# Editing a minibinder against D,D-heptose 1,7-bisphosphate phosphatase

The target is bacterial D,D-heptose 1,7-bisphosphate phosphatase.

Target sequence: MGEHQVAESAPHRAVFLDRDGVLNRSLMRNGRPHPPDTVEEFELLPGVAEACALLKDAGFLLVVVTNQPDVGRGTQSLEVVEAMHRKLESLLPLDRIETCYDPGGAPSERRKPAPGMLLSASRELNINLRESYLVGDRWRDIDAGAAAGCAATFFIDYGYEEELRTLPDYKVASLLQAAKMIVNIEEA

Starting binder sequence: ERRARERRREAARRLRRLYDEMKRLRPSLPALYEFYALYNVIDDKLDRGELPTEEDWDALEAFVARQQ

Here is the predicted structure of the unmutated complex.
Amino acid sequence: MGEHQVAESAPHRAVFLDRDGVLNRSLMRNGRPHPPDTVEEFELLPGVAEACALLKDAGFLLVVVTNQPDVGRGTQSLEVVEAMHRKLESLLPLDRIETCYDPGGAPSERRKPAPGMLLSASRELNINLRESYLVGDRWRDIDAGAAAGCAATFFIDYGYEEELRTLPDYKVASLLQAAKMIVNIEEA
Amino acid sequence: ERRARERRREAARRLRRLYDEMKRLRPSLPALYEFYALYNVIDDKLDRGELPTEEDWDALEAFVARQQ
């Protein structure tokens, strides 16, 4: 029974998901992408619900890993971010939301590109990172996934004026495209 | 408008060079996270459409130089 239960507690596989630009639409201000400021502005991107359903049906845990440094800086309310995340949980079959509020100026093990949110979720949810994936739209996401030892990283390329620091394993147009590719990898 | 974007692009390239130098040095995790703390002050300003100050640059560049 103990060996059987240890096998049943074998590591899960996960897809780690950035929030802004992956699950919900980023807003444009002064020509730059920004997170929504209010719950009313928080809207899912097309195809996200279908993508999450495909990944859950394939047996993945869905873990959001998001930097929200405006909370630590004092320009965004913690209560508003929490309301956004309750809305997100009501719409999608998420297993965990890991959020980092740390602003610049202080060391952080959690703020991407540091892998701490992925590592923490891995320990707490019994995730095998080497059989897990990361989907993001910024260089910080790709580097966090690589640093955590994910099997592959998927980059949604919106053409932002920023350079990747590490090559992603795949470039995609959307979370739905990434989800279809991930399911095909598992079927091969 | 164009000049501000160009100054932000130059700041981003300067920031990238310091990132690459720090990565090459293969720092300890504590040193890397201190680097990110200073890096993030500048990178967050660029994301907001702001330019870093000379004090911001001095702090980051002095830190990187000390990792030699």

Every structure and change in binding described here is computed, not measured.

## Mutant 1

The edit is N to D at position 40, in the binder's second helix, and it is predicted to stabilize the complex. N40 rests against target R111 and hydrogen-bonds to target R140. D40 keeps that packing and forms salt bridges with both arginines, so the gain likely comes from adding negative charge without adding bulk. This mutant becomes the incumbent, the design on which further edits are made.

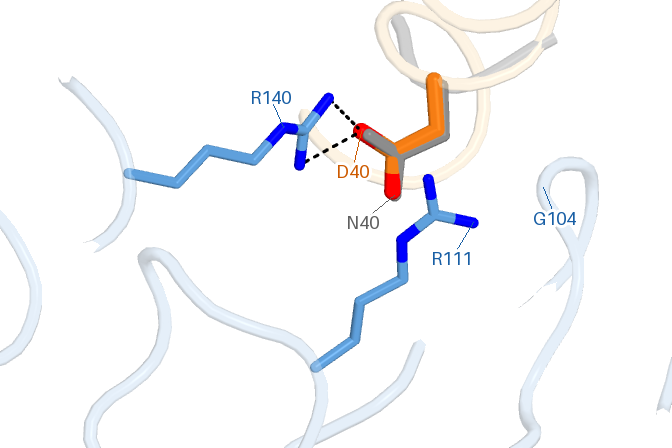
N to D at position 40, with the old side chain gray, the new one orange, and target G104, R111 and R140 blue. Throughout, dashed lines are the polar contacts of just the one model drawn; the discussion ignores those that don't recur across predictions.

## Mutant 2

A second-helix mutant with E to A at position 34, D to E at position 40 and D to N at position 44 is set against the incumbent, and its predicted binding is far inferior. Binder E34 only grazes the target, whereas D40 and D44 both pair with target R111. Disturbing those pairings is a plausible cause, but the mutant cannot be placed reliably on the target, so its contacts are unknown.

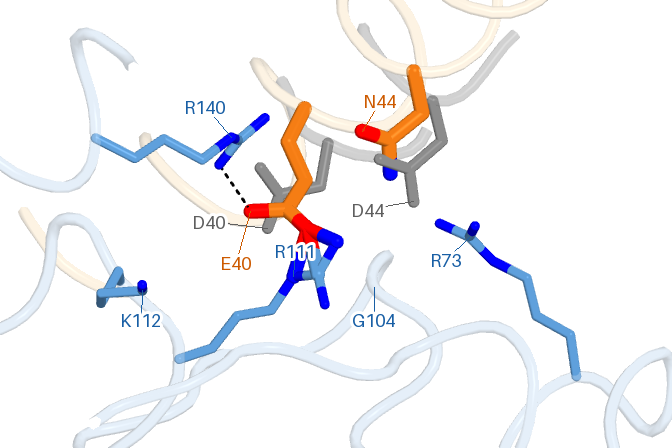
D to E at position 40 and D to N at position 44, with target R73, G104, R111, K112 and R140.

## Mutant 3

In terms of predicted binding, Y to G at position 33 is a large step backward. The second-helix tyrosine lies against target E109 and A114; with glycine, the binder docks differently and this position just brushes target T75. The ring probably helps seat the binder, and glycine may also loosen the helix.

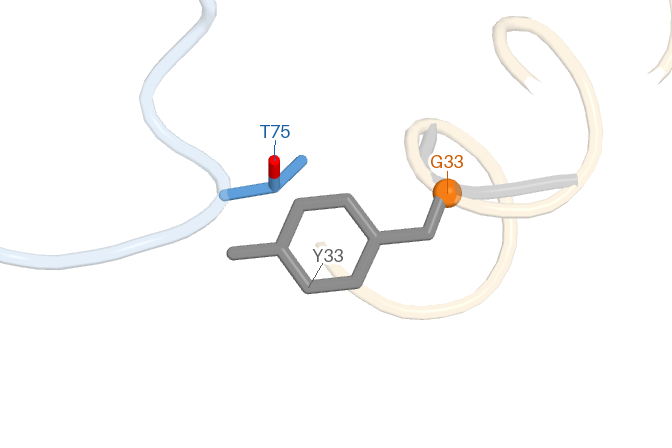
Y to G at position 33 near target T75, with the old binder laid onto the new pose.

## Mutant 4

In this binder, V to I at position 41 does not appreciably alter predicted binding. This second-helix valine skims target G104 and G105. The larger isoleucine settles against G105, apparently to little benefit, and V41 stays.

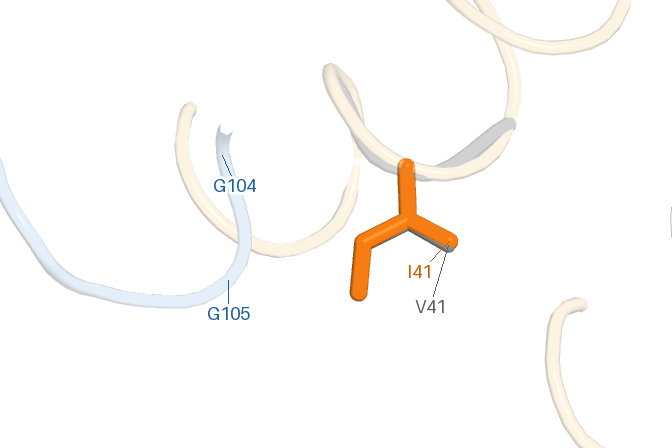
V to I at position 41, with target G104 and G105.

## Mutant 5

Together, Y to H at position 39, D to E at position 43 and A to G at position 62 are predicted to stabilize the complex.

In the second helix, H39 preserves the tyrosine's packing against target W139 and hydrogen bond to target R165. E43 keeps the aspartate's salt bridges to target R32 and R140, adds one to R165, and both packs against and hydrogen-bonds to W139, though it nears the negative target E162. Third-helix G62, like the alanine, makes no lasting contact. Elsewhere, binder D44 gains a hydrogen bond to the target G104 backbone, and binder D47 loses its packing against target R32.

Glutamate's longer reach is the likeliest explanation, though it is not tested alone. All three edits enter the incumbent.

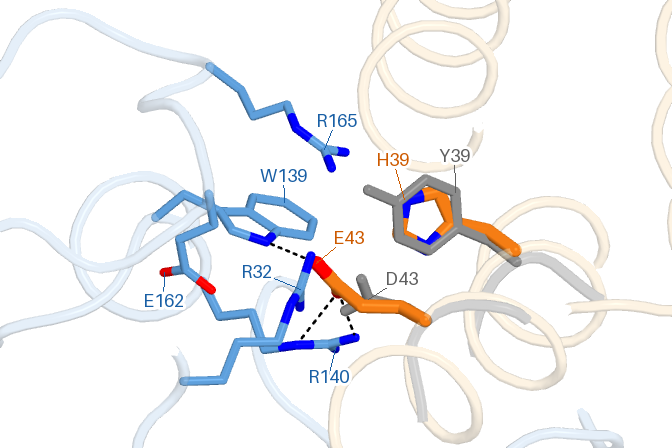
D to E at position 43 and Y to H at position 39, with target R32, W139, R140, E162 and R165.

## Mutant 6

Set against the incumbent, D to W at position 47 gives far inferior predicted binding. The second-helix aspartate forms salt bridges with target R32 and R138. Tryptophan lies against both, and against target P33, but cannot complement their charge. Binder R9 and E43 also lose salt bridges, suggesting that the bulky ring unsettles the wider interface.

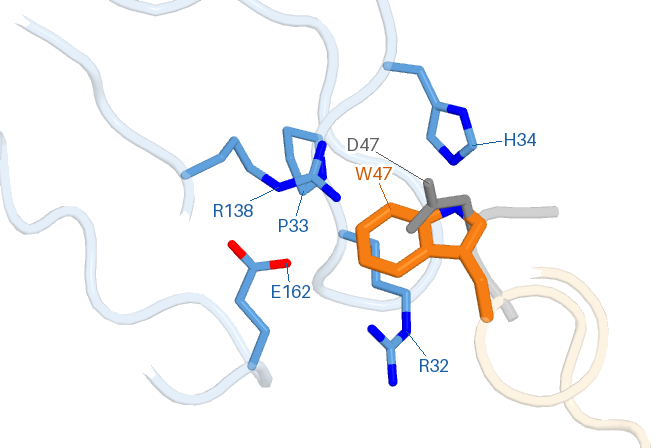
D to W at position 47, with target R32, P33, H34, R138 and E162.

## Mutant 7

For predicted binding, combining R to K at position 9, D to A at position 20 and L to V at position 60 is neither a gain nor a loss. First-helix K9 still touches target E161 but lacks the arginine's salt bridge, which seems dispensable. Positions 20 and 60, in the first and third helices, have no persistent target contact before or after. The incumbent stands.

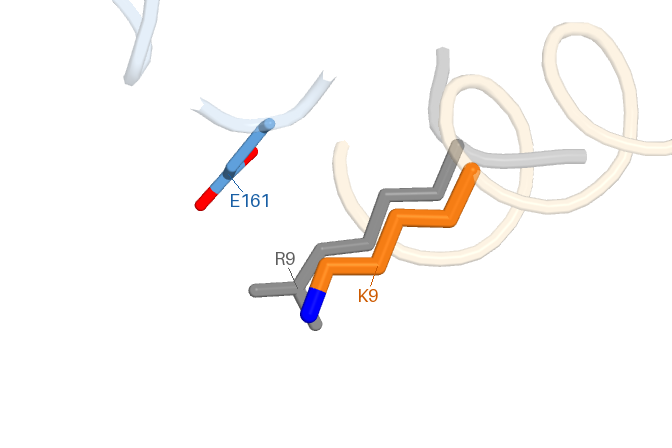
R to K at position 9, with target E161.

## Mutant 8

In this binder, R to Y at position 16, L to K at position 46 and R to Q at position 48 sharply reduce predicted binding. First-helix Y16 still leans on target R165 but loses the arginine's salt bridge to target E163 and hydrogen bond to the L164 backbone. In the second helix, position 46 remains marginal and Q48 lets go of target R73. Losing binder R16 may matter most, but the edits are not separated.

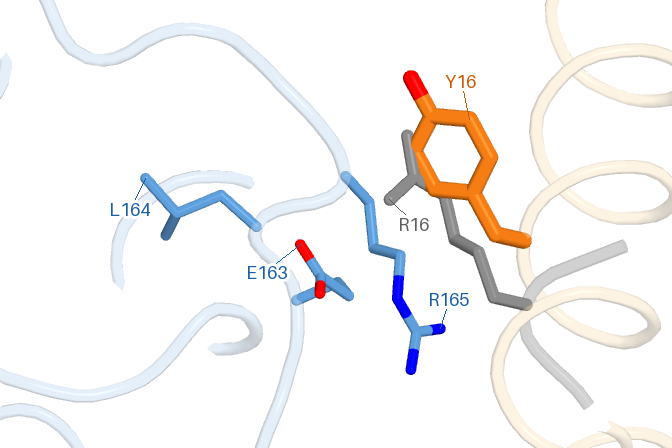
R to Y at position 16, with target E163, L164 and R165.

## Mutant 9

The predicted outcome of E to D at position 34, E to Q at position 43 and G to R at position 49 is a much less stable complex. The binder docks differently: Q43 leaves the glutamate's arginine partners for target G104 and G105, and D34 makes no lasting contact. Binder R49, in a loop, lands near the similarly charged target R165. Both lost attraction and new repulsion could contribute.

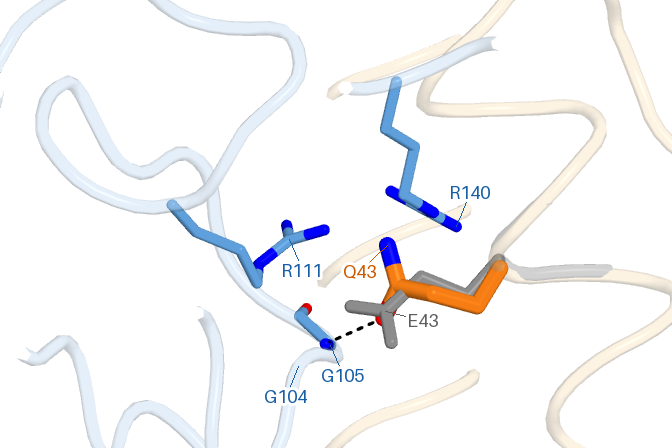
E to Q at position 43, with target G104, G105, R111 and R140, and the old binder overlaid on the new pose.

## Mutant 10

With R to K at position 9, L to R at position 29 and A to G at position 37, computed binding is indistinguishable from the incumbent's. K9 only grazes target E161, and second-helix position 29 stays off the interface. G37 gives up alanine's packing against target G105, A106 and P107 but retains the backbone hydrogen bond to G105, which may be enough. No edit is kept.

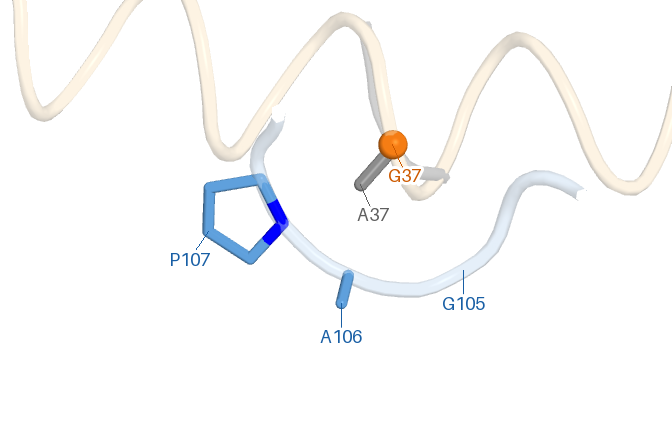
A to G at position 37, with target G105, A106 and P107.

## Mutant 11

In terms of modelled binding, W to F at position 57 is neither a gain nor a loss. Neither ring engages the target steadily from the third helix, which probably explains the tolerance, although binder E43 loses its salt bridge to target R32. W57 stays.

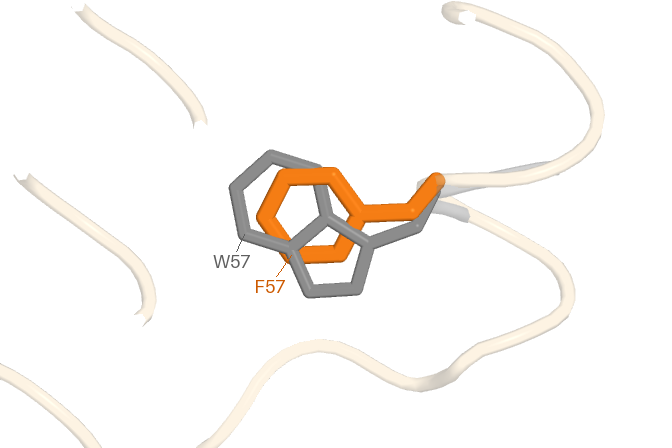
W to F at position 57, with no target residue close enough to draw.

## Mutant 12

Here, R to V at position 16, H to Y at position 39 and R to Q at position 48 reduce predicted binding. V16 touches target E163 but cannot form arginine's salt bridge or hydrogen bond. Y39 matches histidine's contacts, and Q48 only skims target H34 and R73. Suspicion again falls on binder positions 16 and 48, without distinguishing them.

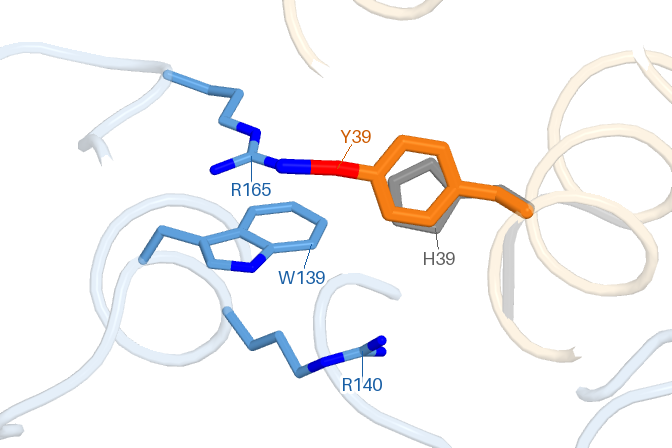
H to Y at position 39, with target W139, R140 and R165.

## Mutant 13

Combining A to Q at position 12, Y to L at position 36 and D to E at position 40 is predicted to destabilize the complex greatly. First-helix Q12 gains contacts with target E161 and E162, while second-helix L36 keeps target P113 but loses A114. E40 still pairs with target R111 and R140 and now hydrogen-bonds to the G105 backbone. However, binder A37 and D44 lose their hydrogen bonds to that loop, and E43 its bridge to target R165. The longer acid may crowd the site, or the missing ring may be responsible.

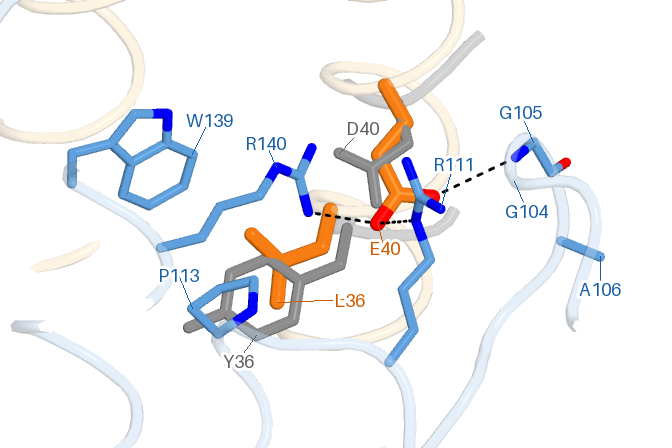
D to E at position 40 and Y to L at position 36, with target residues including G105, R111, P113 and R140.

## Mutant 14

Tested alone against the incumbent, R to K at position 9 gives indistinguishable predicted binding. Simple packing replaces the salt bridge to target E161, and binder E43 loses its bridge to target R165. Neither pairing appears essential, and the incumbent stands.

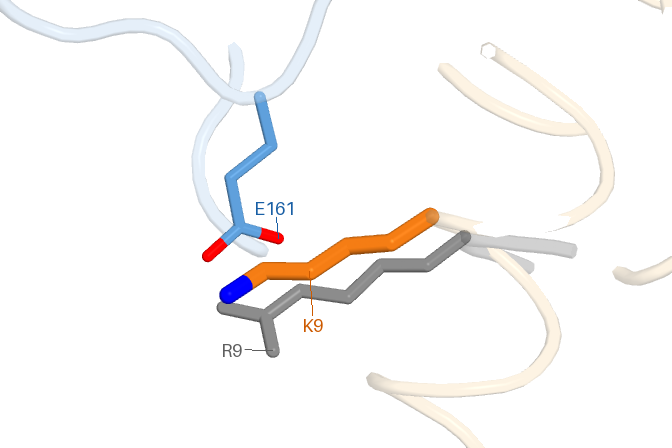
R to K at position 9, beside target E161.

## Mutant 15

For predicted binding, R to H at position 9, A to V at position 37 and E to L at position 43 are a large step backward. The binder shifts, H9 loses target E161, and V37 keeps alanine's packing but not its backbone hydrogen bond. L43 still meets target W139 but forms none of glutamate's polar bonds. Hydrophobic contact alone seems insufficient there, though the other edits may share the blame.

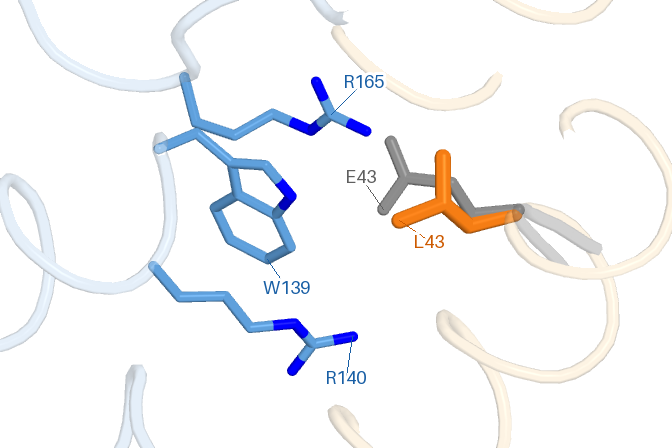
E to L at position 43, with target W139, R140 and R165, and the old binder overlaid on the new pose.

## Mutant 16

In this binder, R to F at position 9 leaves predicted binding about the same. The ring rests against target E161 in place of the salt bridge, further suggesting that charge is optional here. R9 stays.

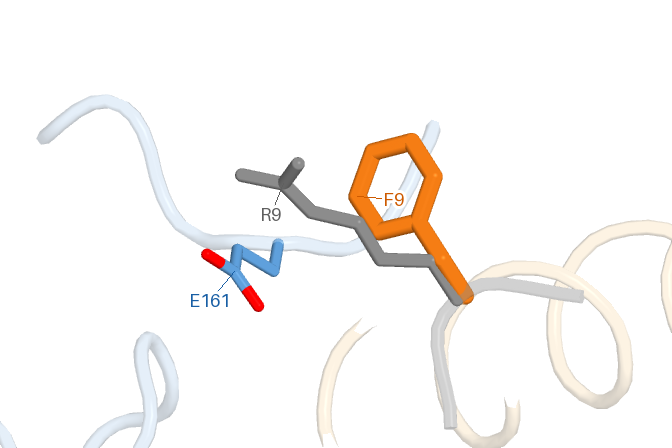
R to F at position 9, with target E161.

## Mutant 17

The predicted outcome of R to N at position 5 is essentially unchanged stability of the complex. This first-helix position trades a salt bridge with target E161 for a glancing contact with target N30. That bridge also seems to contribute little, and the edit is not kept.

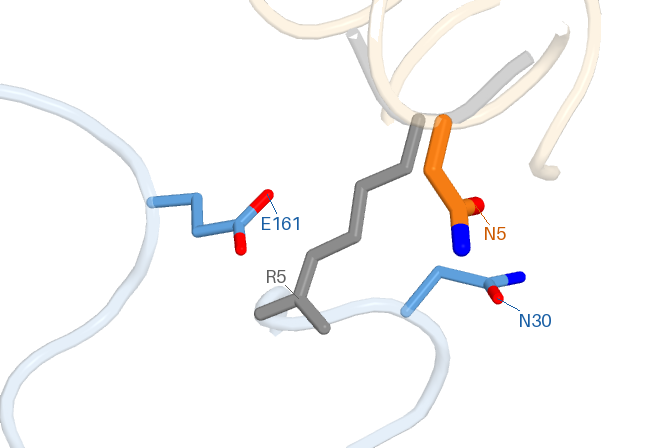
R to N at position 5, with target N30 and E161.

## What this target wants from a binder

The best design is mutant 5, which has a confidently modelled interface and is predicted to bind better than the start. It carries Y to H at position 39, N to D at position 40, D to E at position 43 and A to G at position 62.

Final sequence: ERRARERRREAARRLRRLYDEMKRLRPSLPALYEFYALHDVIEDKLDRGELPTEEDWDALEGFVARQQ

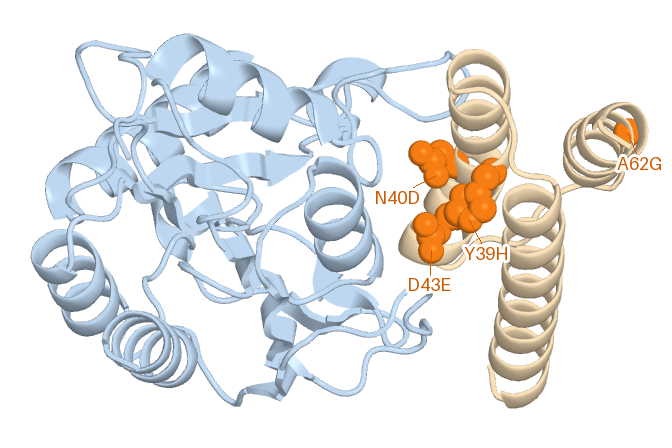
The whole final complex, with the target pale blue, the binder pale orange and side chains that differ from the start as orange spheres.

The predictions favor an acidic second helix facing the target's arginines. Binder D40 pairs with target R111 and R140, binder E43 with target R32, R140 and R165, binder D44 with target R111, and binder D47 with target R32 and R138. Single edits support aspartate at positions 40 and 47. The apparent length preferences, short at 40 and long at 43, rest on combined edits.

They also favor keeping tyrosine at binder position 33 and, less certainly, a ring at 36, a small residue at 37, histidine or tyrosine at 39, and the arginines at 16 and 48. Binder positions 5, 9, 41 and 57 tolerate the single edits tried. The changes to avoid, on these predictions, are stripping the side chain from position 33 and trading the central acids for neutral or bulky residues, even ones that still pack against the target.